# Side-chain changes in a minibinder against Endonuclease V

The target is Endonuclease V from Rhodotorula.

Target sequence: MAAPDPGLVAQWTADQLRQAALACFDDDDDLPFAAARASTTTLLPRAHPLAPTVHREDVDRLDVAGLDTVAGVDISFRDRSGDEGVAVLAVLSFPELKLVASFSRTVSLASTPYVHSYLSFREAHFFVDLVDELRRTRPDVPVPQVLFVDGNGRWHPRQAGSAVAVGVETGLPTVGIAKEFHPLHSPSLDSTSSSHSSPNDPPPFPTDYLTSQRGMRAACQALLQQRGDWLGLAPPSSTEHWGAALLSSPSRNAQNPIFVSPGHRLSLETSVRLALACTREGKIPEPVRVADRLGREEARKLWPRG

Starting binder sequence: MIDFTVDYFARDKDGKETPITAEEFAAVLEFIALVGMRKRLDDNGEPVTEAEAPLSETSPAKSLIAIIRF

Predicted starting complex, target first:
């Protein structure tokens, strides 16, 4: 990748600091639905002395009084360049998770360079524009009470992932949903691979699970046992969790977590419960899954491949 | 008026702060320095957000900071 303009990066950094300063990573007092006031999360006994604590949600009691409308946003790309795509906003009823309205727009990203950890400057404004379009053209559709954004929120080097940017700009409560782990910890220079010691012993706990996708996968496989189990993700300089590696899939054999982080006006714990409440098939919450499906369908119409 | 300002500093191990540029701050983040946030009042009683990126112990500075005002 070519080196980005230092002035542009400095401007983007200042904008991300502004967004993080404006964001609220707690349950806002005026949410249009009831966030849980007392934790229903169980802290499991540690499986290994060096392992993080597993949090377990009561998945049979994911009641969210007052929640009736949720939405998700995603971009489906034409090809591997990522220069063109279809941005989608999907509005769903809750608890039915049925499509109520959708909005799509063909987008060009070619004029904005990709810089690691600055992805929001390529994408977030398209999502903001779709929310504005909903508000302007469909006042008959309820305003989404929660917006799920494909990407990270607080789990970001400057606490300013795409879900933060969208939340601050729209004023909506937002949750970031990432499919892949993006480490914030630097890998060890001399790190070694973990290994099993014998077939009858539990596998050793990977001690550097926050530094790599491989380590995170191994920790989740070792520790997350059922839907609703999650690991807190703390940055290097704090014990506060900025995100969660959440086992959301209803399948008993599912091993792949999603990575949840708050964007705006929501705590991490509420964000986890909302993601679970909105998940039906597979690991991805329905608002994002539907936005992705609609975007892929539209992209096939716009850019047939044979 | 809608805007915000950001002022950037290097904070040494004694807590003394020396101004730096926005480009100097951003260049350090390229090395995966994570930014914590803290809301506080400044010396005039005005609200600010302090963003702090800790540096390695081998660095002459303890951290880089940014002060955000609205």

Structures and outcomes alike are computed: a prediction, not an assay, decides how each variant ranks.

## Step 1. A66L

Introduced into the starting binder, A66L gives a predicted affinity that is severely compromised. A66 lies in binder strand 5 and only grazes target L17; with leucine there, no reliable complex emerges. A light contact need not mean spare room, and the larger side chain may crowd either the interface or the binder's own fold. The starting design remains the incumbent, the best design so far.

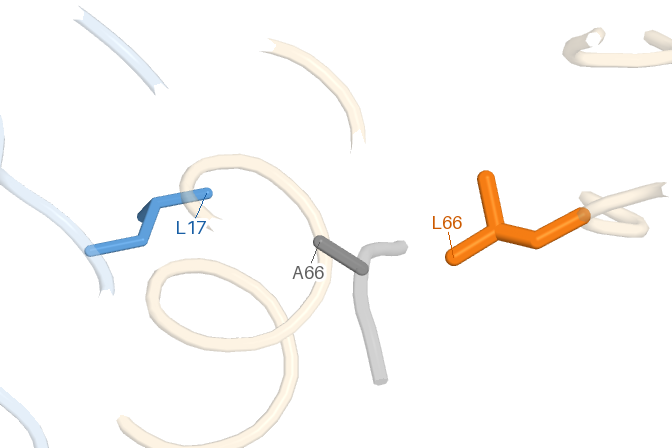
A66L beside target L17, with the variant laid onto the earlier pose, the old side chain in gray, the new one in orange and the target in blue. In every panel, a dashed line is a polar contact in that particular model; some don't hold up in repeat predictions, and the text doesn't count them.

## Step 2. L29M

The L29M variant, set against the incumbent, is predicted to be a stronger binder of the target. In binder helix 1, L29 rests against target R158, whereas M29 lightly brushes both R158 and target Y118. An unbranched, flexible methionine may settle more easily between these large side chains, although such faint contacts do not by themselves explain the gain. L29M is carried forward.

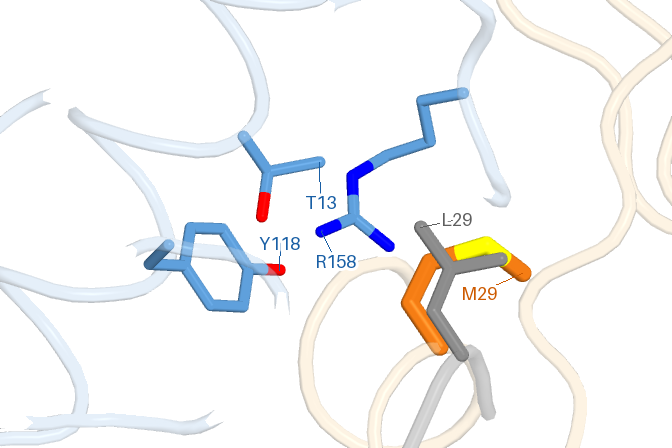
L29M with target T13, Y118 and R158.

## Step 3. F25S

Due to F25S, the modelled interaction is badly undermined. F25, also in binder helix 1, lies against T13 of a target helix, and the serine variant cannot be placed with confidence. A small hydroxyl side chain presumably cannot replace the broad nonpolar surface of the ring. The incumbent keeps F25.

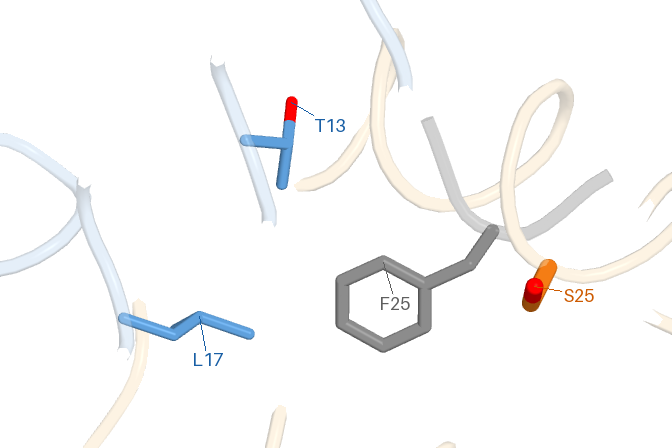
F25S with target T13 and L17.

## Step 4. F4N

With F4N in the binder, predicted affinity falls sharply. From a binder loop, F4 covers target A14 and R18, one helical turn apart. A phenyl ring suits both the alanine methyl group and the hydrocarbon stem of arginine. The shorter, polar asparagine probably serves neither, and the variant has no dependable binding geometry. The change is dropped.

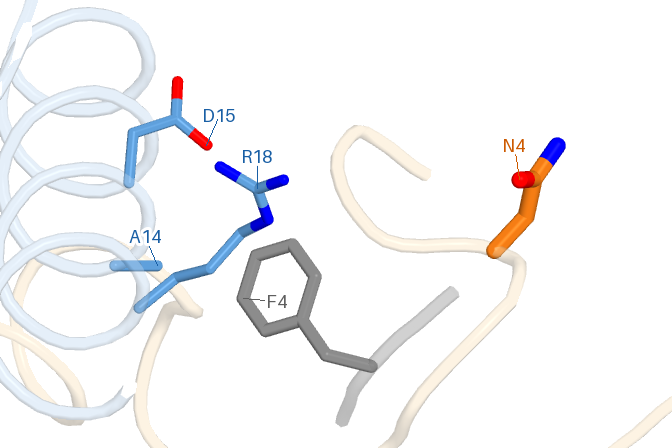
F4N, overlaid on the earlier pose, with target A14, D15 and R18.

## Step 5. I68A

Compared with the incumbent, the I68A variant is expected to be a far weaker binder. I68 extends from binder strand 5 to meet target L17, a pairing of two branched hydrocarbons. Cutting it back to a methyl group leaves no convincing complex, plausibly because a gap opens where the two met. I68 stays.

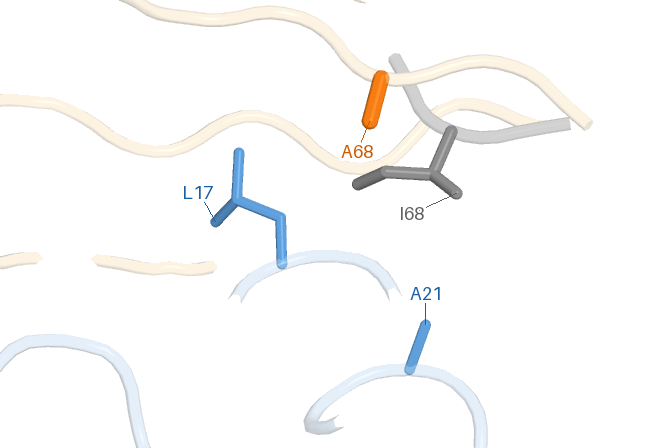
I68A with target L17 and A21.

## Step 6. A22Y and V35A

Due to A22Y and V35A together, the predicted interaction is greatly weakened. In binder helix 1, A22 only skims target A10, while Y22 presses against A10 and T13 and forms a hydrogen bond to the latter. In binder strand 3, the backbone of V35 bonds to the backbone of target P157 and to target Q159; that of A35 bonds to target S237 instead. Binder E23 also loses its packing against target P6 and A10.

The exchange of partners suggests that the binder has shifted, making new contacts at the expense of old ones. This step cannot divide the blame between the changes, and neither is kept.

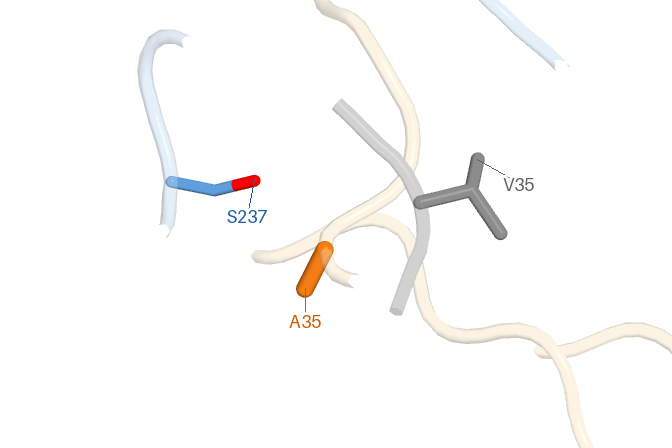
V35A beside target S237, with the old binder laid onto the new pose.

## Step 7. L34K

Introduced into the binder, L34K gives a much poorer computed affinity. L34, in a binder loop, sits against target L184 and P236. Lysine keeps P236 but trades L184 for target S237. Elsewhere, binder E23 parts from target P6 and A10, and binder A33 from target P157. A charged side chain probably fits this nonpolar patch poorly, with effects that spread along the interface. The incumbent stands.

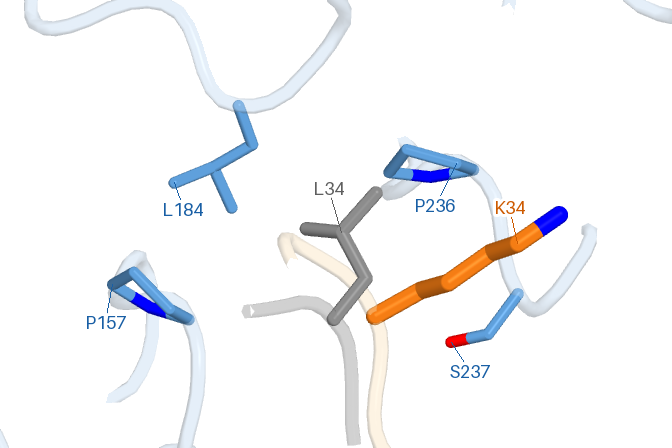
L34K with target P157, L184, P236 and S237.

## Step 8. V6K

The V6K variant, set against the incumbent, is predicted to bind far more weakly. V6 in binder strand 1 makes a nonpolar contact with target A14, and with lysine in its place the binder finds no well-defined position. The likely difficulty is fitting a long, charged side chain against a methyl group that cannot compensate for the water it sheds. V6 is retained.

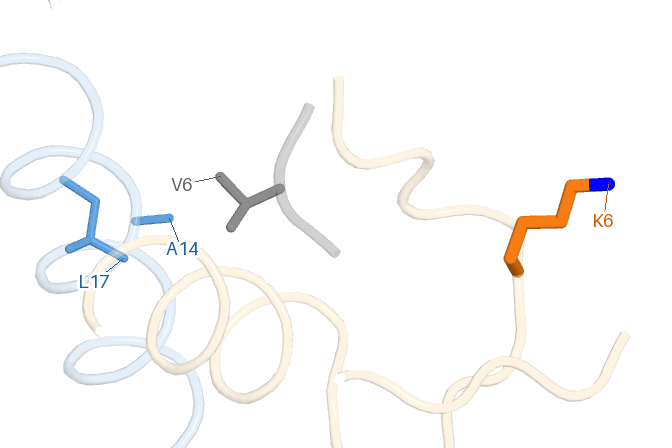
V6K, overlaid on the earlier pose, with target A14 and L17.

## Step 9. E23Y and S56P

Due to E23Y and S56P, the modelled interaction is reinforced. In binder helix 1, E23 lies against target P6 and A10, whereas Y23 covers P6 and G7. Binder loop position 56 has no persistent target contact as either serine or proline. Binder M29 now packs against target R158, while binder A33 loosens from target P157.

An aromatic ring can lie well against proline and glycine, and a proline can stiffen a loop, so either change could contribute. Both pass into the new incumbent.

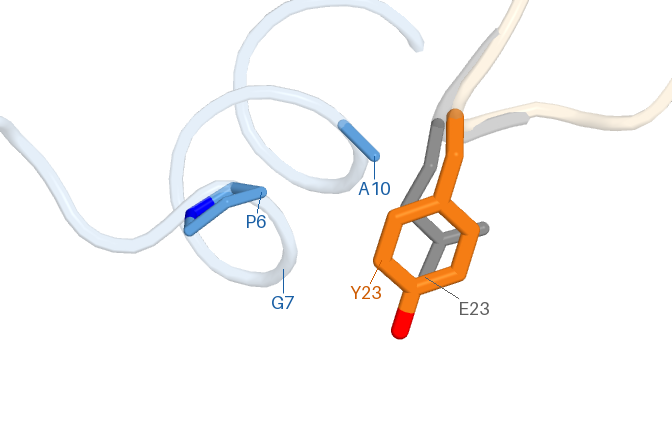
E23Y with target P6, G7 and A10.

## Step 10. M1Q

Placed in the binder, M1Q leaves predicted affinity heavily compromised. M1, at the binder's amino terminus, makes only glancing contact with target R18, yet the glutamine variant yields no trustworthy complex. So slight a contact does not explain so large a loss. The change is not adopted.

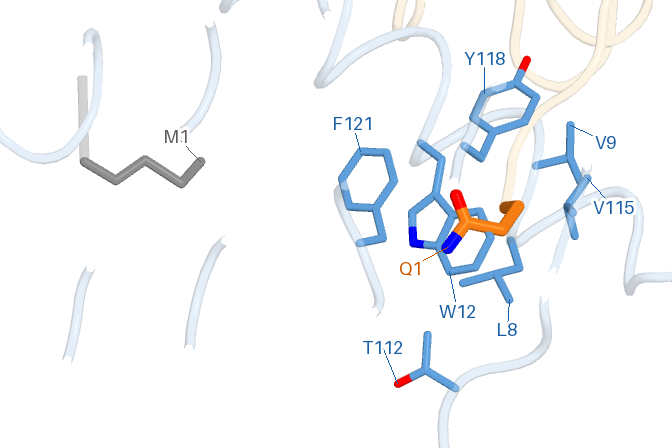
M1Q, overlaid on the earlier pose, with target residues including L8, V9, W12 and Y118.

## Step 11. F4Q and A33F

The variant with F4Q and A33F is expected to be a much weaker binder than the incumbent. Both changes fall in binder loops: F4 rests on target A14 and R18, and A33 just reaches target P157. No credible arrangement is found for the variant. Loss of the ring at position 4 may be enough, by analogy with F4N, but added bulk at position 33 could also do harm. Both changes are discarded.

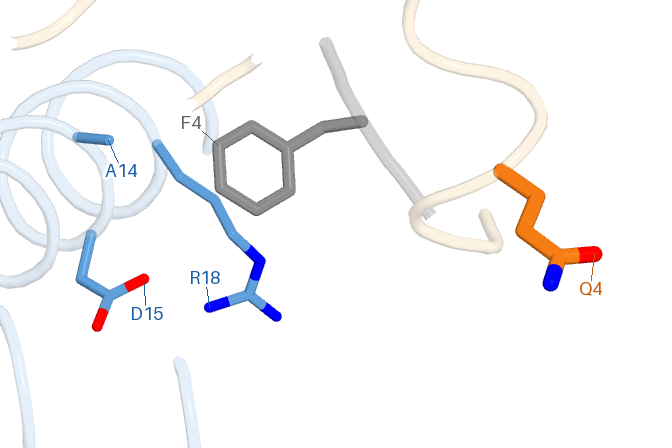
F4Q, overlaid on the earlier pose, with target A14, D15 and R18.

## Step 12. A22Y

Due to A22Y alone, the predicted interaction is severely undermined. The tyrosine turns a light touch on target A10 into full packing, but other contacts give way: binder F25 with target L17, binder A26 with target V9, and binder L34 with target P157. As in step 6, a local gain comes with losses elsewhere, suggesting that the large ring keeps helix 1 from seating properly. The incumbent keeps A22.

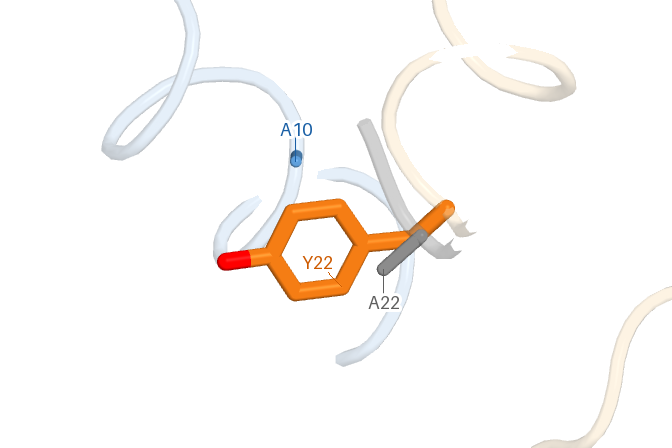
A22Y beside target A10.

## Step 13. F25I

Introduced into the binder, F25I gives a greatly reduced predicted affinity. F25 spans target T13 and L17, while I25 holds no lasting contact with the target. Binder V6 gains packing against target A14, but binder Y23 loses target G7, and binder L34 loses target P157 and L184. Taken with F25S, this implies that nonpolar character is insufficient and that the ring's reach and flat shape matter. F25 stays.

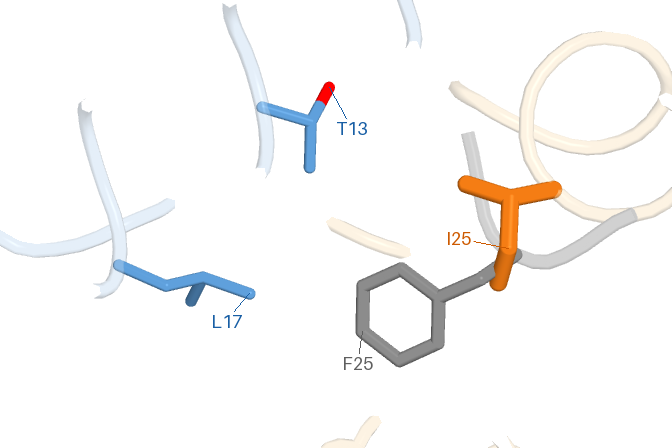
F25I with target T13 and L17.

## Step 14. P54V

The P54V variant, set against the incumbent, is computed to be a stronger binder. In binder strand 4, P54 grazes target S237, and V54 grazes target P187 instead. The larger differences lie elsewhere. Binder Y8 comes to rest on target L17, binder I32 meets target P187, and the backbone of binder M29 gains a hydrogen bond to target R158. In exchange, binder F25 gives up target L17, and binder L34 gives up target P157 and L184.

Valine favors strands and restores the backbone NH that proline lacks, so the benefit may come indirectly, through the binder's shape. P54V joins the incumbent.

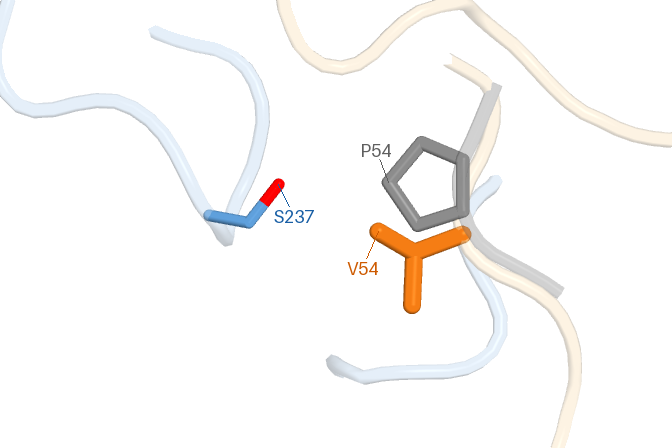
P54V beside target S237.

## Step 15. F25I and V54L

Due to F25I and V54L, the modelled interaction is greatly weakened. In the incumbent, F25 bears on target T13 and V54 brushes target P187; the variant has no reliable placement. F25I is already damaging alone in step 13 and is the likely cause, which leaves the effect of leucine at position 54 unresolved. Neither change is carried forward.

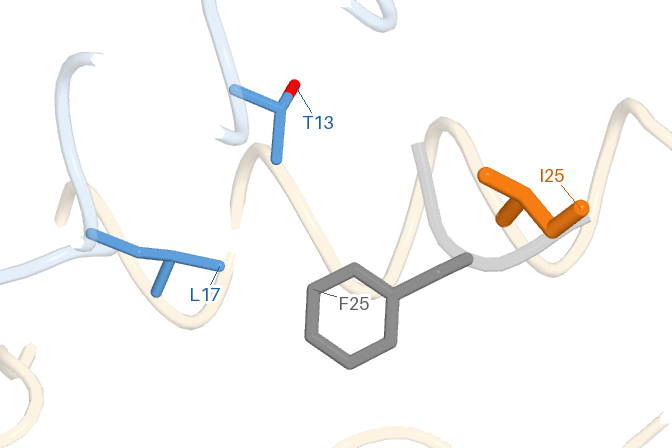
F25I, overlaid on the earlier pose, with target T13 and L17.

## Step 16. Y23E

Introduced into the binder, Y23E gives a predicted affinity that is roughly conserved. The restored glutamate lies against target P6 and A10 in place of P6 and G7, and binder Y8 loses its contact with target L17. Position 23 thus appears to accept either side chain. This hints that S56P contributes to the gain in step 9, although the background now also includes V54. The incumbent keeps Y23.

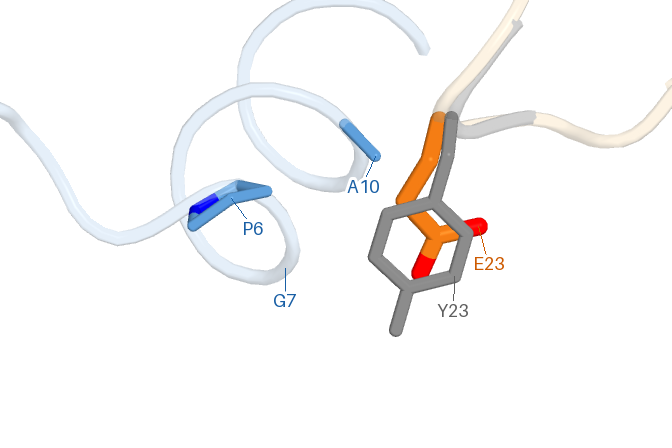
Y23E with target P6, G7 and A10.

## The highest-ranked design

The best design of the series is the incumbent from step 14. It carries L29M, E23Y, S56P and P54V, ranks far above the start in predicted binding, and has a confidently modelled interface.

Final binder sequence: MIDFTVDYFARDKDGKETPITAYEFAAVMEFIALVGMRKRLDDNGEPVTEAEAVLPETSPAKSLIAIIRF

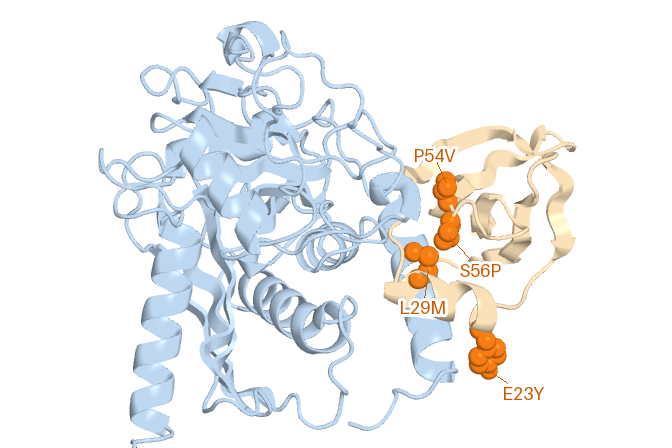
The whole final complex, with the target in pale blue, the binder in pale orange and the side chains that differ from the start as orange spheres.

## What this target wants from a binder

The predictions favor close, largely nonpolar coverage of the target helix running from G7 to L22. The best-supported binder positions are an aromatic F4 on target A14 and R18, a compact V6 on target A14, an aromatic F25 on target T13, and a branched I68 on target L17 and A21. Binder Y8, A26, M37, T49 and F70 extend this surface, and binder K39 forms a hydrogen bond to the backbone of target A21, though none of these is varied. Near target P6, binder position 23 takes tyrosine or glutamate about equally well.

A second region, around target P157 to Q159 and H185 to P187, combines packing with backbone hydrogen bonds. These join binder M29 to target R158, binder A33 to target H185, and binder L34 to target P157, while binder I32 and P56 rest on target P187. Here the predictions favor methionine over leucine at binder position 29, leucine over lysine at 34, and valine over proline at 54. Proline at 56 has only indirect support.

In the binder, the predictions disfavor polar or smaller replacements for F4, F25 and I68, lysine at 6 or 34, and bulky replacements for A22 and A66. They also disfavor glutamine at position 1, for reasons the contacts leave unclear. A new contact is best judged by what happens to the rest of the interface when it forms.